User: The target is an alanine racemase from an unclassified Deinococcus.

Target sequence: APAHLRAHVPLTPVMTVQASVTHLHTVPAGETVSYGGLWRATRDTPVATVGIGYADGYPRNATGRAEVLVAGQRRPVLGRICMDQLMIDVTGLNVQPGDPVTLWTQRELTVTDVAAWGGTVEYEVLTGVGDRVERQMGETP

Starting minibinder sequence: PIITFRASLRMRELLRKKLKEVGIEMKIEKEEENVGFYRASSKENAFETSEKILKVLEEVEKELSQ

Modelled complex:
Amino acid sequence: APAHLRAHVPLTPVMTVQASVTHLHTVPAGETVSYGGLWRATRDTPVATVGIGYADGYPRNATGRAEVLVAGQRRPVLGRICMDQLMIDVTGLNVQPGDPVTLWTQRELTVTDVAAWGGTVEYEVLTGVGDRVERQMGETP
Amino acid sequence: PIITFRASLRMRELLRKKLKEVGIEMKIEKEEENVGFYRASSKENAFETSEKILKVLEEVEKELSQ
């Protein structure tokens, strides 16, 4: 018999995947950050190298749209996702080697979550990446 | 890459068991009165490991919410 309401601690589990900033450098205007020249700086751009790549399972199909969370802000991944590293735009941020970078959680940075959980609508977005990546024009904020 | 998660202490032993069944070791980083903070490691890459962790977390929540 349910004589009394039992105390319950309903704590939803939270998972976070992070990697560390390994290097910082400024990419001069007109230069690229990765093999293949998929991204070219339009101005001198401070770039952080982060210790995660496709060998860790970071999806290559996120190239061109991927973002990370660093210093409390979403920042784009620049250029090709490499085997063991990727690069991010840290303009306006105070970032140092060793700083944490959040790659995905179950609540944010959904590109990886979409791929992981197989949502149909989110899958359509990923399969259309080529078209939507084309809209990465200089007028986008 | 580092995969961490937190969950109710009531879940700890069932989480450890189910995670081990799928090849994931669970290390205690910190425990407080009602919540544990854990670090996961596995031989699989971080993406595959995180997918399995999320599934196990859902299974454990379901089993313990009966």
């Amino acid at each position: 018999a349910p004589a009394h309401l039992r105390a319950h601690v309903p704590l939803t589990p939270v998972m976070t995947v992070q990697a560390s900033v390994t290097h910082l450098h400024t990419v001069p205007a007109g230069e690229t950050v990765s093999y293949g020249g998929l991204w070219r700086a339009t101005r001198d751009t401070p770039v952080a190298t982060v210790g995660i790549g496709y060998a860790d399972g970071y999806p290559r199909n996120a190239t061109g749209r991927a973002e990370v969370l660093v210093a409390g802000q979403r920042r784009p991944v620049l250029g090709r996702i490499c085997m063991d590293q990727l690069m991010i735009d840290v303009t306006g941020l105070n970032v140092q080697p060793g700083d944490p970078v959040t790659l995905w959680t179950q609540r944010e940075l959904t590109v990886t979550d979409v791929a992981a959980w197989g949502g149909t609508v989110e899958y359509e977005v990923l399969t259309g990446v080529g078209d939507r990546v084309e809209r990465q024009m200089g007028e986008t904020p | 890459p580092i995969i961490t998660f937190r969950a109710s202490l009531r879940m700890r032993e069932l989480l450890r068991k189910k995670l081990k069944e799928v090849g994931i070791e669970m290390k205690i980083e910190k425990e407080e009165e009602n919540v544990g903070f854990y670090r996961a490691s596995s031989k699989e890459n971080a993406f595959e490991t995180s997918e399995k962790i999320l599934k196990v977390l859902e299974e454990v929540e379901k089993e313990l919410s009966q």

All structures and binding changes here are computed predictions, not measurements.

How does the binder mutant Arg6Ala/Ser50Ile stack up against the starting sequence?

Expert: Far behind it in predicted binding, with no reliable placement on the target. The binder's Arg6, in its first strand, lies against target Val14 and shares a backbone hydrogen bond with it. Ser50, in its second helix, meets target Met15 and Trp104. Alanine may remove useful contact, or isoleucine may crowd a tight space, but the pair cannot be separated.

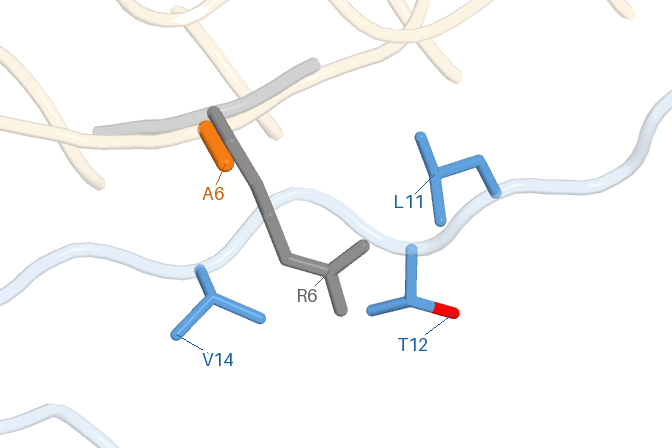
Arg6Ala overlaid on the earlier pose by target Leu11, Thr12 and Val14, with the old side chain gray, the new one orange and target residues blue. In every panel, a dashed line is a polar contact in that particular model; the text counts only contacts that most of the models share.

User: Does binding rise after Ala46Ile?

Expert: No, it is predicted to stay flat. Isoleucine keeps alanine's backbone hydrogen bond to target Asp56 and adds contact with target Val17, Ile52 and Trp104. The binder's neighboring Phe47 loses its own bond to Asp56, which may offset the gain. The starting sequence remains the parent sequence.

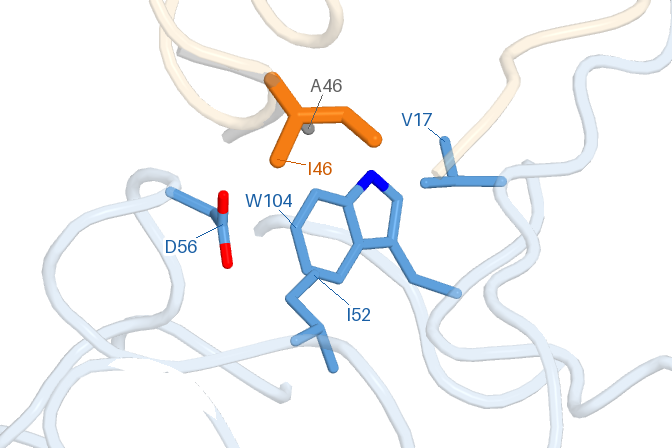
Ala46Ile with target Val17, Ile52, Asp56 and Trp104.

User: True or false: Pro1Glu/Arg6Glu binds less tightly than the parent sequence.

Expert: True, far less tightly by prediction, and its position on the target is uncertain. In the parent, the binder's Pro1 rests on target Ile52 and Asp56, so a glutamate there might be repelled by the aspartate. Reversing the charge at binder position 6, beside target Val14, could also be responsible.

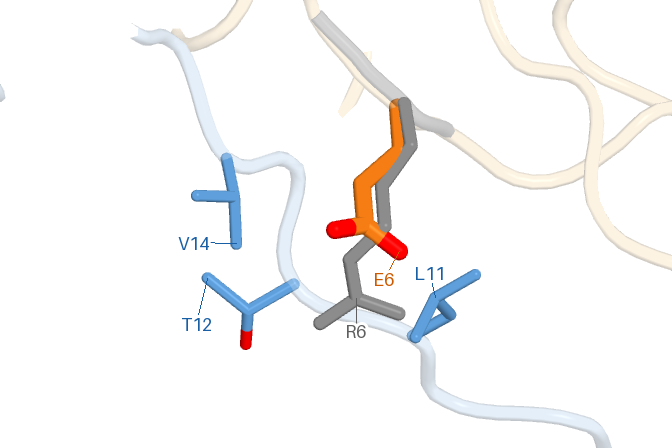
Arg6Glu overlaid on the earlier pose, with target Leu11, Thr12 and Val14.

User: I need a binder at least as good as the parent sequence. Does Thr4Ser clear that bar?

Expert: Yes, it roughly matches it in the predictions, though it is not carried forward. Either residue pairs this binder strand with target Thr16 through a backbone hydrogen bond, so threonine's methyl group seems dispensable. The binder shifts, bringing its Ala46 against target Trp104 and its Phe47 against target Val111, without a net benefit.

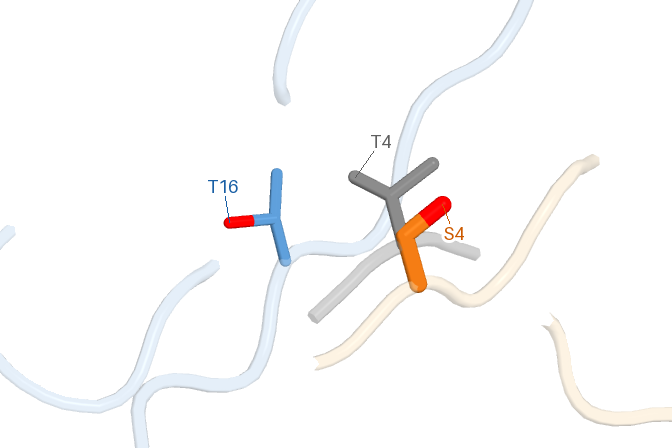
Thr4Ser beside target Thr16.

User: What does Ile2Val/Glu58Tyr do to binding?

Expert: It weakens predicted binding. Valine preserves the strand's backbone bond to target Gln18. In the binder's second helix, Glu58 has no consistent partner, and tyrosine only grazes target Val129. The binder moves and its Leu54 leaves target Gln106, a possible cost that cannot be assigned to either substitution.

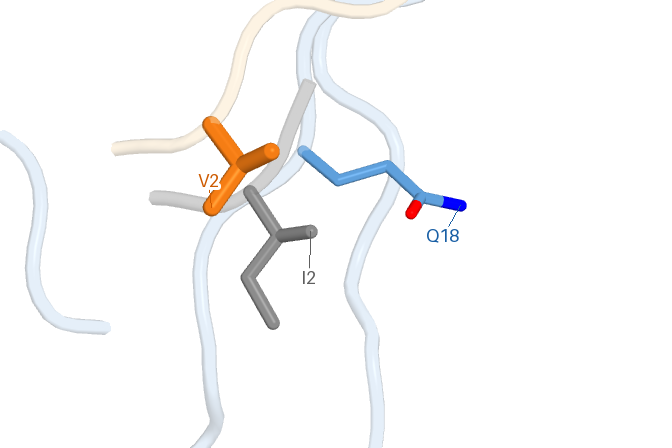
Ile2Val beside target Gln18.

User: Would Ile2Arg/Ala46Ile count as affinity maturation?

Expert: Yes, predicted affinity improves, and this mutant becomes the parent sequence. The binder's Ile46 nestles against target Val17, Gly57 and Trp104 while keeping the backbone bond to Asp56. Since Ala46Ile alone is neutral, the gain seems to need Arg2, by itself or in combination. The contacts do not show why: arginine makes the same backbone bond to target Gln18 as isoleucine.

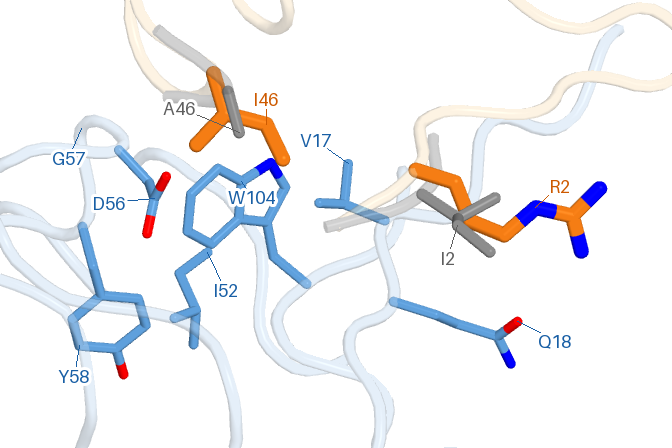
Ile2Arg and Ala46Ile with target Val17, Gln18, Ile52, Asp56, Gly57, Tyr58 and Trp104.

User: How does Ser8Tyr/Leu54Asn compare with the parent sequence?

Expert: It is predicted to fall far behind, with no dependable bound arrangement. The binder's Ser8, in the first strand, only brushes target Pro10 and Leu11, while its Leu54 sits against target Met15, Gln106 and Val111. A bulky ring at the strand position or a polar amide in that largely nonpolar patch could be disruptive.

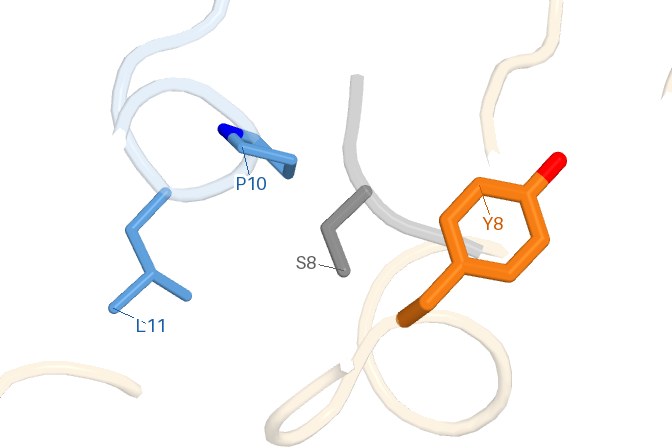
Ser8Tyr overlaid on the earlier pose, with target Pro10 and Leu11.

User: Does binding go up with Met11Leu/Leu57Arg?

Expert: No, predicted binding falls. Met11, in the binder's first helix, touches target Leu11 and Pro13, whereas leucine finds no lasting contact. At binder position 57, arginine trades leucine's contact with target Pro13 for one with Val14. The binder shifts, and its Ala7 and Glu61 also leave Pro13. Losing the cluster around this proline plausibly outweighs a new hydrogen bond from binder Arg6 to its backbone.

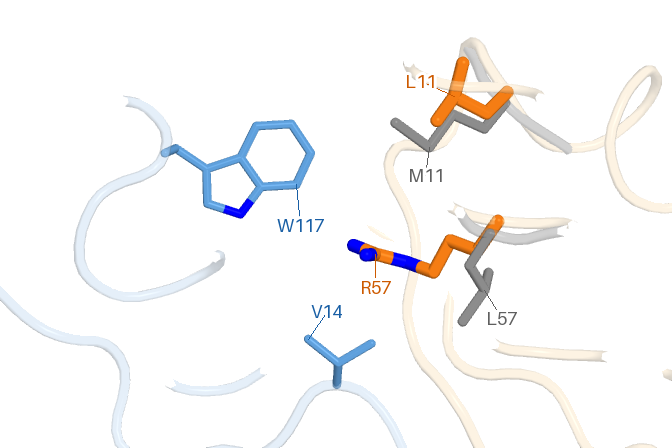
Met11Leu and Leu57Arg, with the old binder overlaid on the new pose, and target Val14 and Trp117.

User: True or false: Phe47Leu/Glu51Leu binds less tightly than the parent sequence.

Expert: False; it is predicted to bind more tightly and becomes the parent sequence. Both positions lie in the binder's second helix. Phe47 reaches target Pro59, Trp104 and Val111, while the smaller leucine keeps only Trp104. Leu51 takes over glutamate's contact with target Val111, and a hydrocarbon side chain likely suits valine better than a charged one. The binder's Thr4 also gains a hydrogen bond to the backbone of target Thr16. Neither substitution can take sole credit.

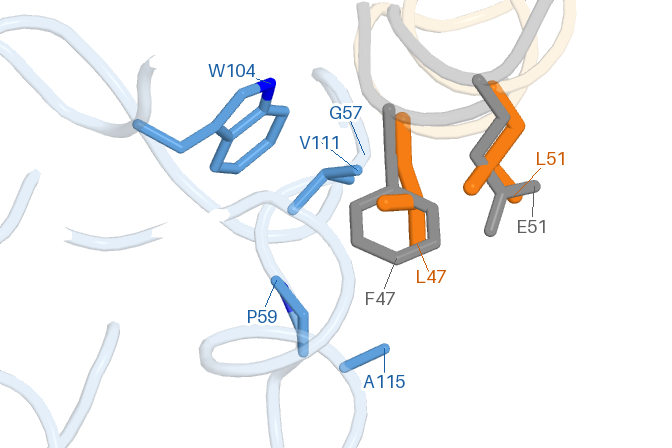
Phe47Leu and Glu51Leu with target Gly57, Pro59, Trp104, Val111 and Ala115.

User: Is Phe5Val at least as good as the parent sequence?

Expert: Yes, it surpasses it in predicted binding and is carried forward. The binder's Phe5 leans on target Met15, whereas valine only skims Val14 and Met15. Binder Leu47 now reaches target Ala115, although Thr4 loses its extra hydrogen bond. Valine favors strands, and its smaller size may let the binder settle more comfortably, but the contacts alone do not explain the gain.

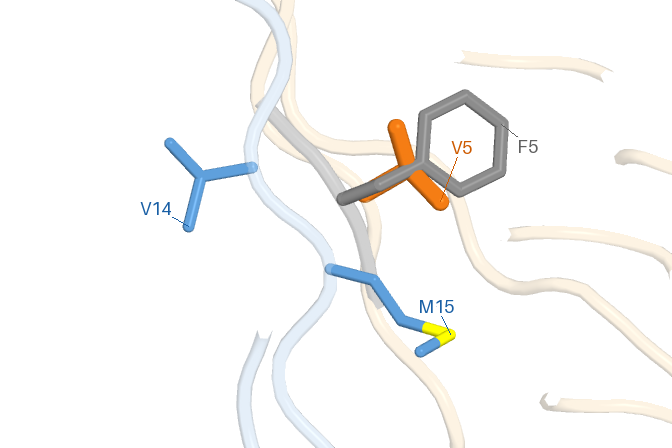
Phe5Val with target Val14 and Met15.

User: What effect does Ser8Asp/Leu57Phe have?

Expert: Nothing notable; predicted binding holds steady, and the parent sequence stays. Aspartate, like serine, remains at the fringe near target Leu11. The binder's Phe57 extends leucine's contact with target Pro13 to Val14, Met15 and Gln106. However, binder Ala7 loses target Pro13 and Leu47 loses target Ala115, so the larger ring may only redistribute contact.

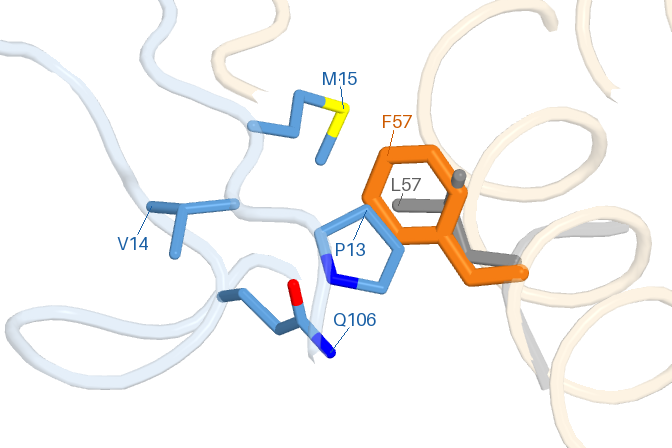
Leu57Phe with target Pro13, Val14, Met15 and Gln106.

User: Is Val5Tyr/Ile46Leu an affinity-maturing change?

Expert: No, it sharply erodes predicted affinity. Tyrosine puts a ring back against target Met15, where valine outperforms phenylalanine. The binder's Leu46 keeps target Trp104 and the Asp56 backbone bond, but exchanges Val17 and Gly57 for contact with Ile52 and Asp56. Extra bulk at position 5, altered branching at 46, or both may spoil the fit.

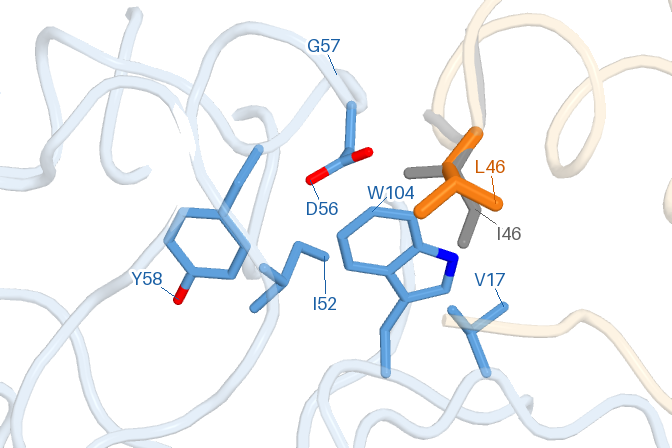
Ile46Leu with target Val17, Ile52, Asp56, Gly57, Tyr58 and Trp104.

User: Where does Ile53Trp stand against the parent sequence?

Expert: Far behind it, according to the prediction. Both side chains touch target Met15 from the binder's second helix, so the larger one adds no partner. Along that helix, Leu47 loses target Ala115 and Glu61 loses a hydrogen bond to target Thr12. Tryptophan is probably too large to let the helix sit properly.

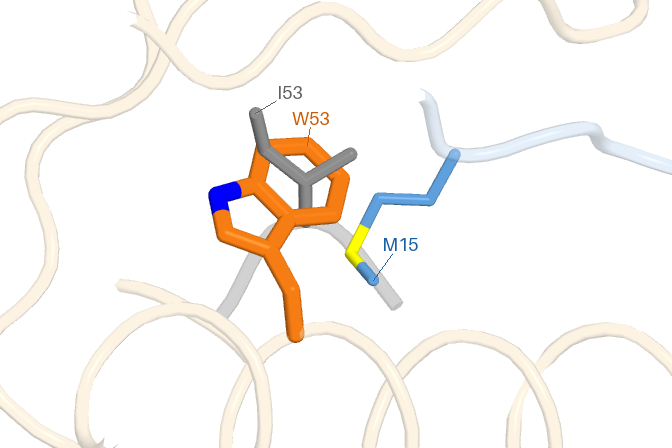
Ile53Trp beside target Met15.

User: Does binding rise after Arg2Ile/Leu54Asn?

Expert: No, computed binding stays about flat, so the parent sequence is kept. Binder position 2 retains its backbone bond to target Gln18. Asn54 replaces leucine's contact with target Gln106 by a hydrogen bond and also touches Val111. A polar residue can evidently fit here, which casts suspicion on the tyrosine in Ser8Tyr/Leu54Asn, although that mutant has a different parent. Arg2 also appears replaceable in this combination.

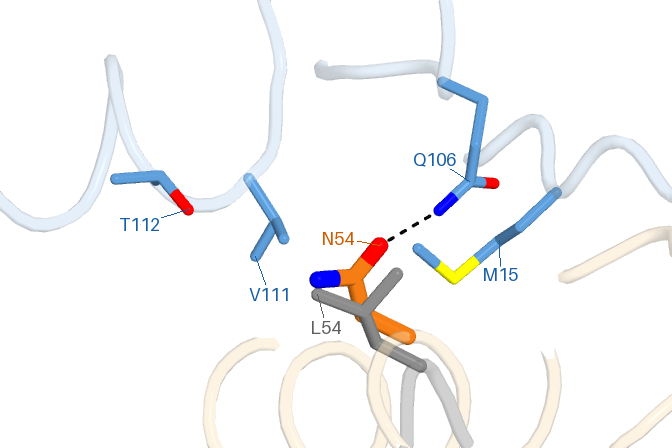
Leu54Asn with target Met15, Gln106, Val111 and Thr112.

User: True or false: Met11Tyr/Ile46Gln binds less tightly than the parent sequence.

Expert: True, it is predicted to bind much less tightly. The binder's Tyr11 keeps methionine's contact with target Pro13. Its Gln46 holds on to target Trp104 and the Asp56 backbone bond, but gives up Val17 and Gly57. The binder shifts, and its Leu47 leaves target Ala115. A polar amide seems ill suited to this mostly nonpolar pocket, though the tyrosine may contribute.

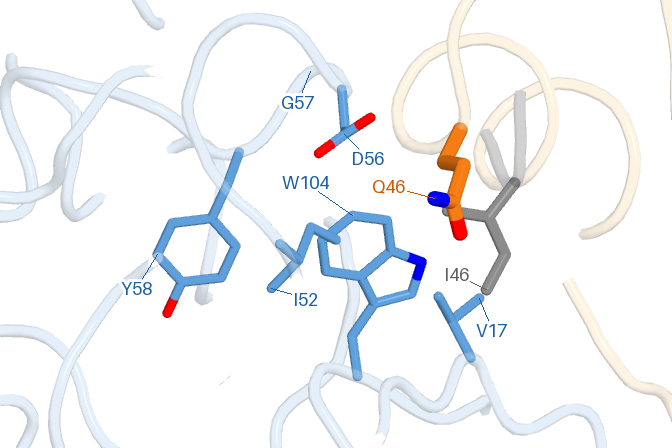
Ile46Gln with target Val17, Ile52, Asp56, Gly57, Tyr58 and Trp104.

User: Does Ile3Glu/Arg6Leu at least match the parent sequence?

Expert: No, it falls far short in the predictions, which yield no trustworthy complex. The binder's Ile3 lies across target Met15 and Val17, where burying a charge would likely be costly. Leucine could in principle keep Arg6's backbone bond to target Val14. Still, each mutant replacing Arg6 fares very poorly, always alongside another substitution.

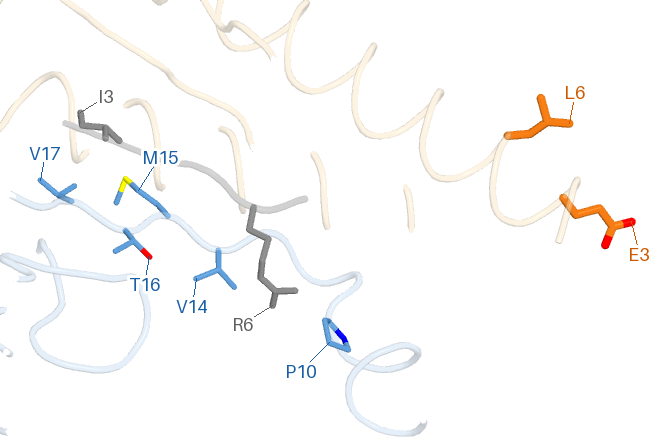
Ile3Glu and Arg6Leu overlaid on the earlier pose, with target Pro10, Val14, Met15, Thr16 and Val17.

User: What does Thr4Tyr/Ile46Arg do to binding?

Expert: It greatly weakens predicted binding and leaves the binder's placement unresolved. Arginine would put a long, charged side chain where binder Ile46 fits against target Val17, Gly57 and Trp104. Tyrosine adds bulk where binder Thr4 pairs with target Thr16. Either could be responsible.

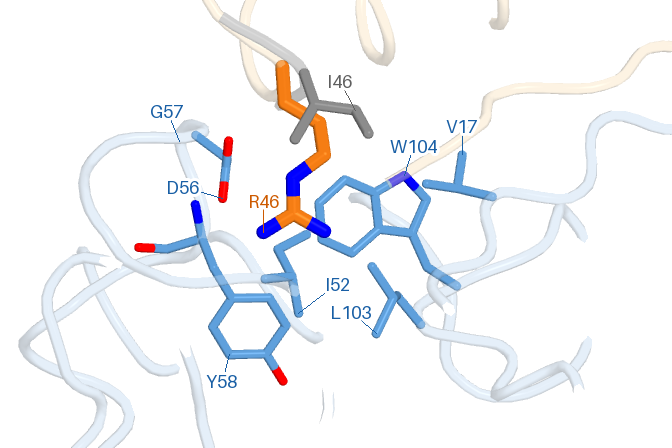
Ile46Arg overlaid on the earlier pose, with target Val17, Ile52, Asp56, Gly57, Tyr58, Leu103 and Trp104.

User: Which design is best overall, and what does this target want from a binder?

Expert: The best carries Ile2Arg/Phe5Val/Ala46Ile/Phe47Leu/Glu51Leu. It is predicted to bind far better than the starting sequence, with a confidently modelled interface.

Final sequence: PRITVRASLRMRELLRKKLKEVGIEMKIEKEEENVGFYRASSKENILETSLKILKVLEEVEKELSQ

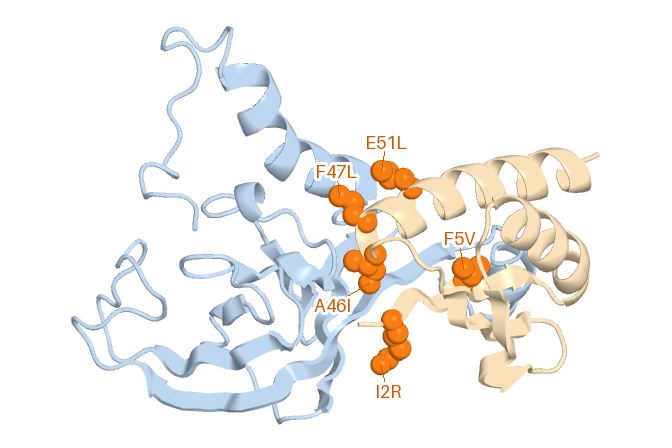
The whole final complex, with the target pale blue, the binder pale orange and the side chains that differ from the start as orange spheres.

The predictions favor a binder strand paired with the target's strand, through backbone bonds from binder positions 2, 4 and 6 to target Gln18, Thr16 and Val14. Along it, they favor nonpolar Ile3 over target Met15 and Val17, compact valine at position 5, and threonine or serine at 4. Keeping Pro1 and Arg6 is prudent, though neither is tested alone.

On the binder's second helix, they favor medium-sized aliphatic side chains: Ile46 and Leu47 around target Trp104, Leu51 against target Val111, and Ile53 against target Met15. Small Ser50 fits among these and hydrogen-bonds to Trp104, while position 54 can take leucine or, in one combination, asparagine beside target Gln106. Binder Ala7, Met11, Leu57 and Glu61 surround target Pro13, with Glu61 also bonding to target Thr12.

The predictions argue most directly against tryptophan at binder position 53 and phenylalanine at 5. On the weaker evidence of paired substitutions, they also disfavor a charge at 3, leucine, glutamine or arginine at 46, a bulkier residue at 50, and changes that pull the binder away from target Pro13.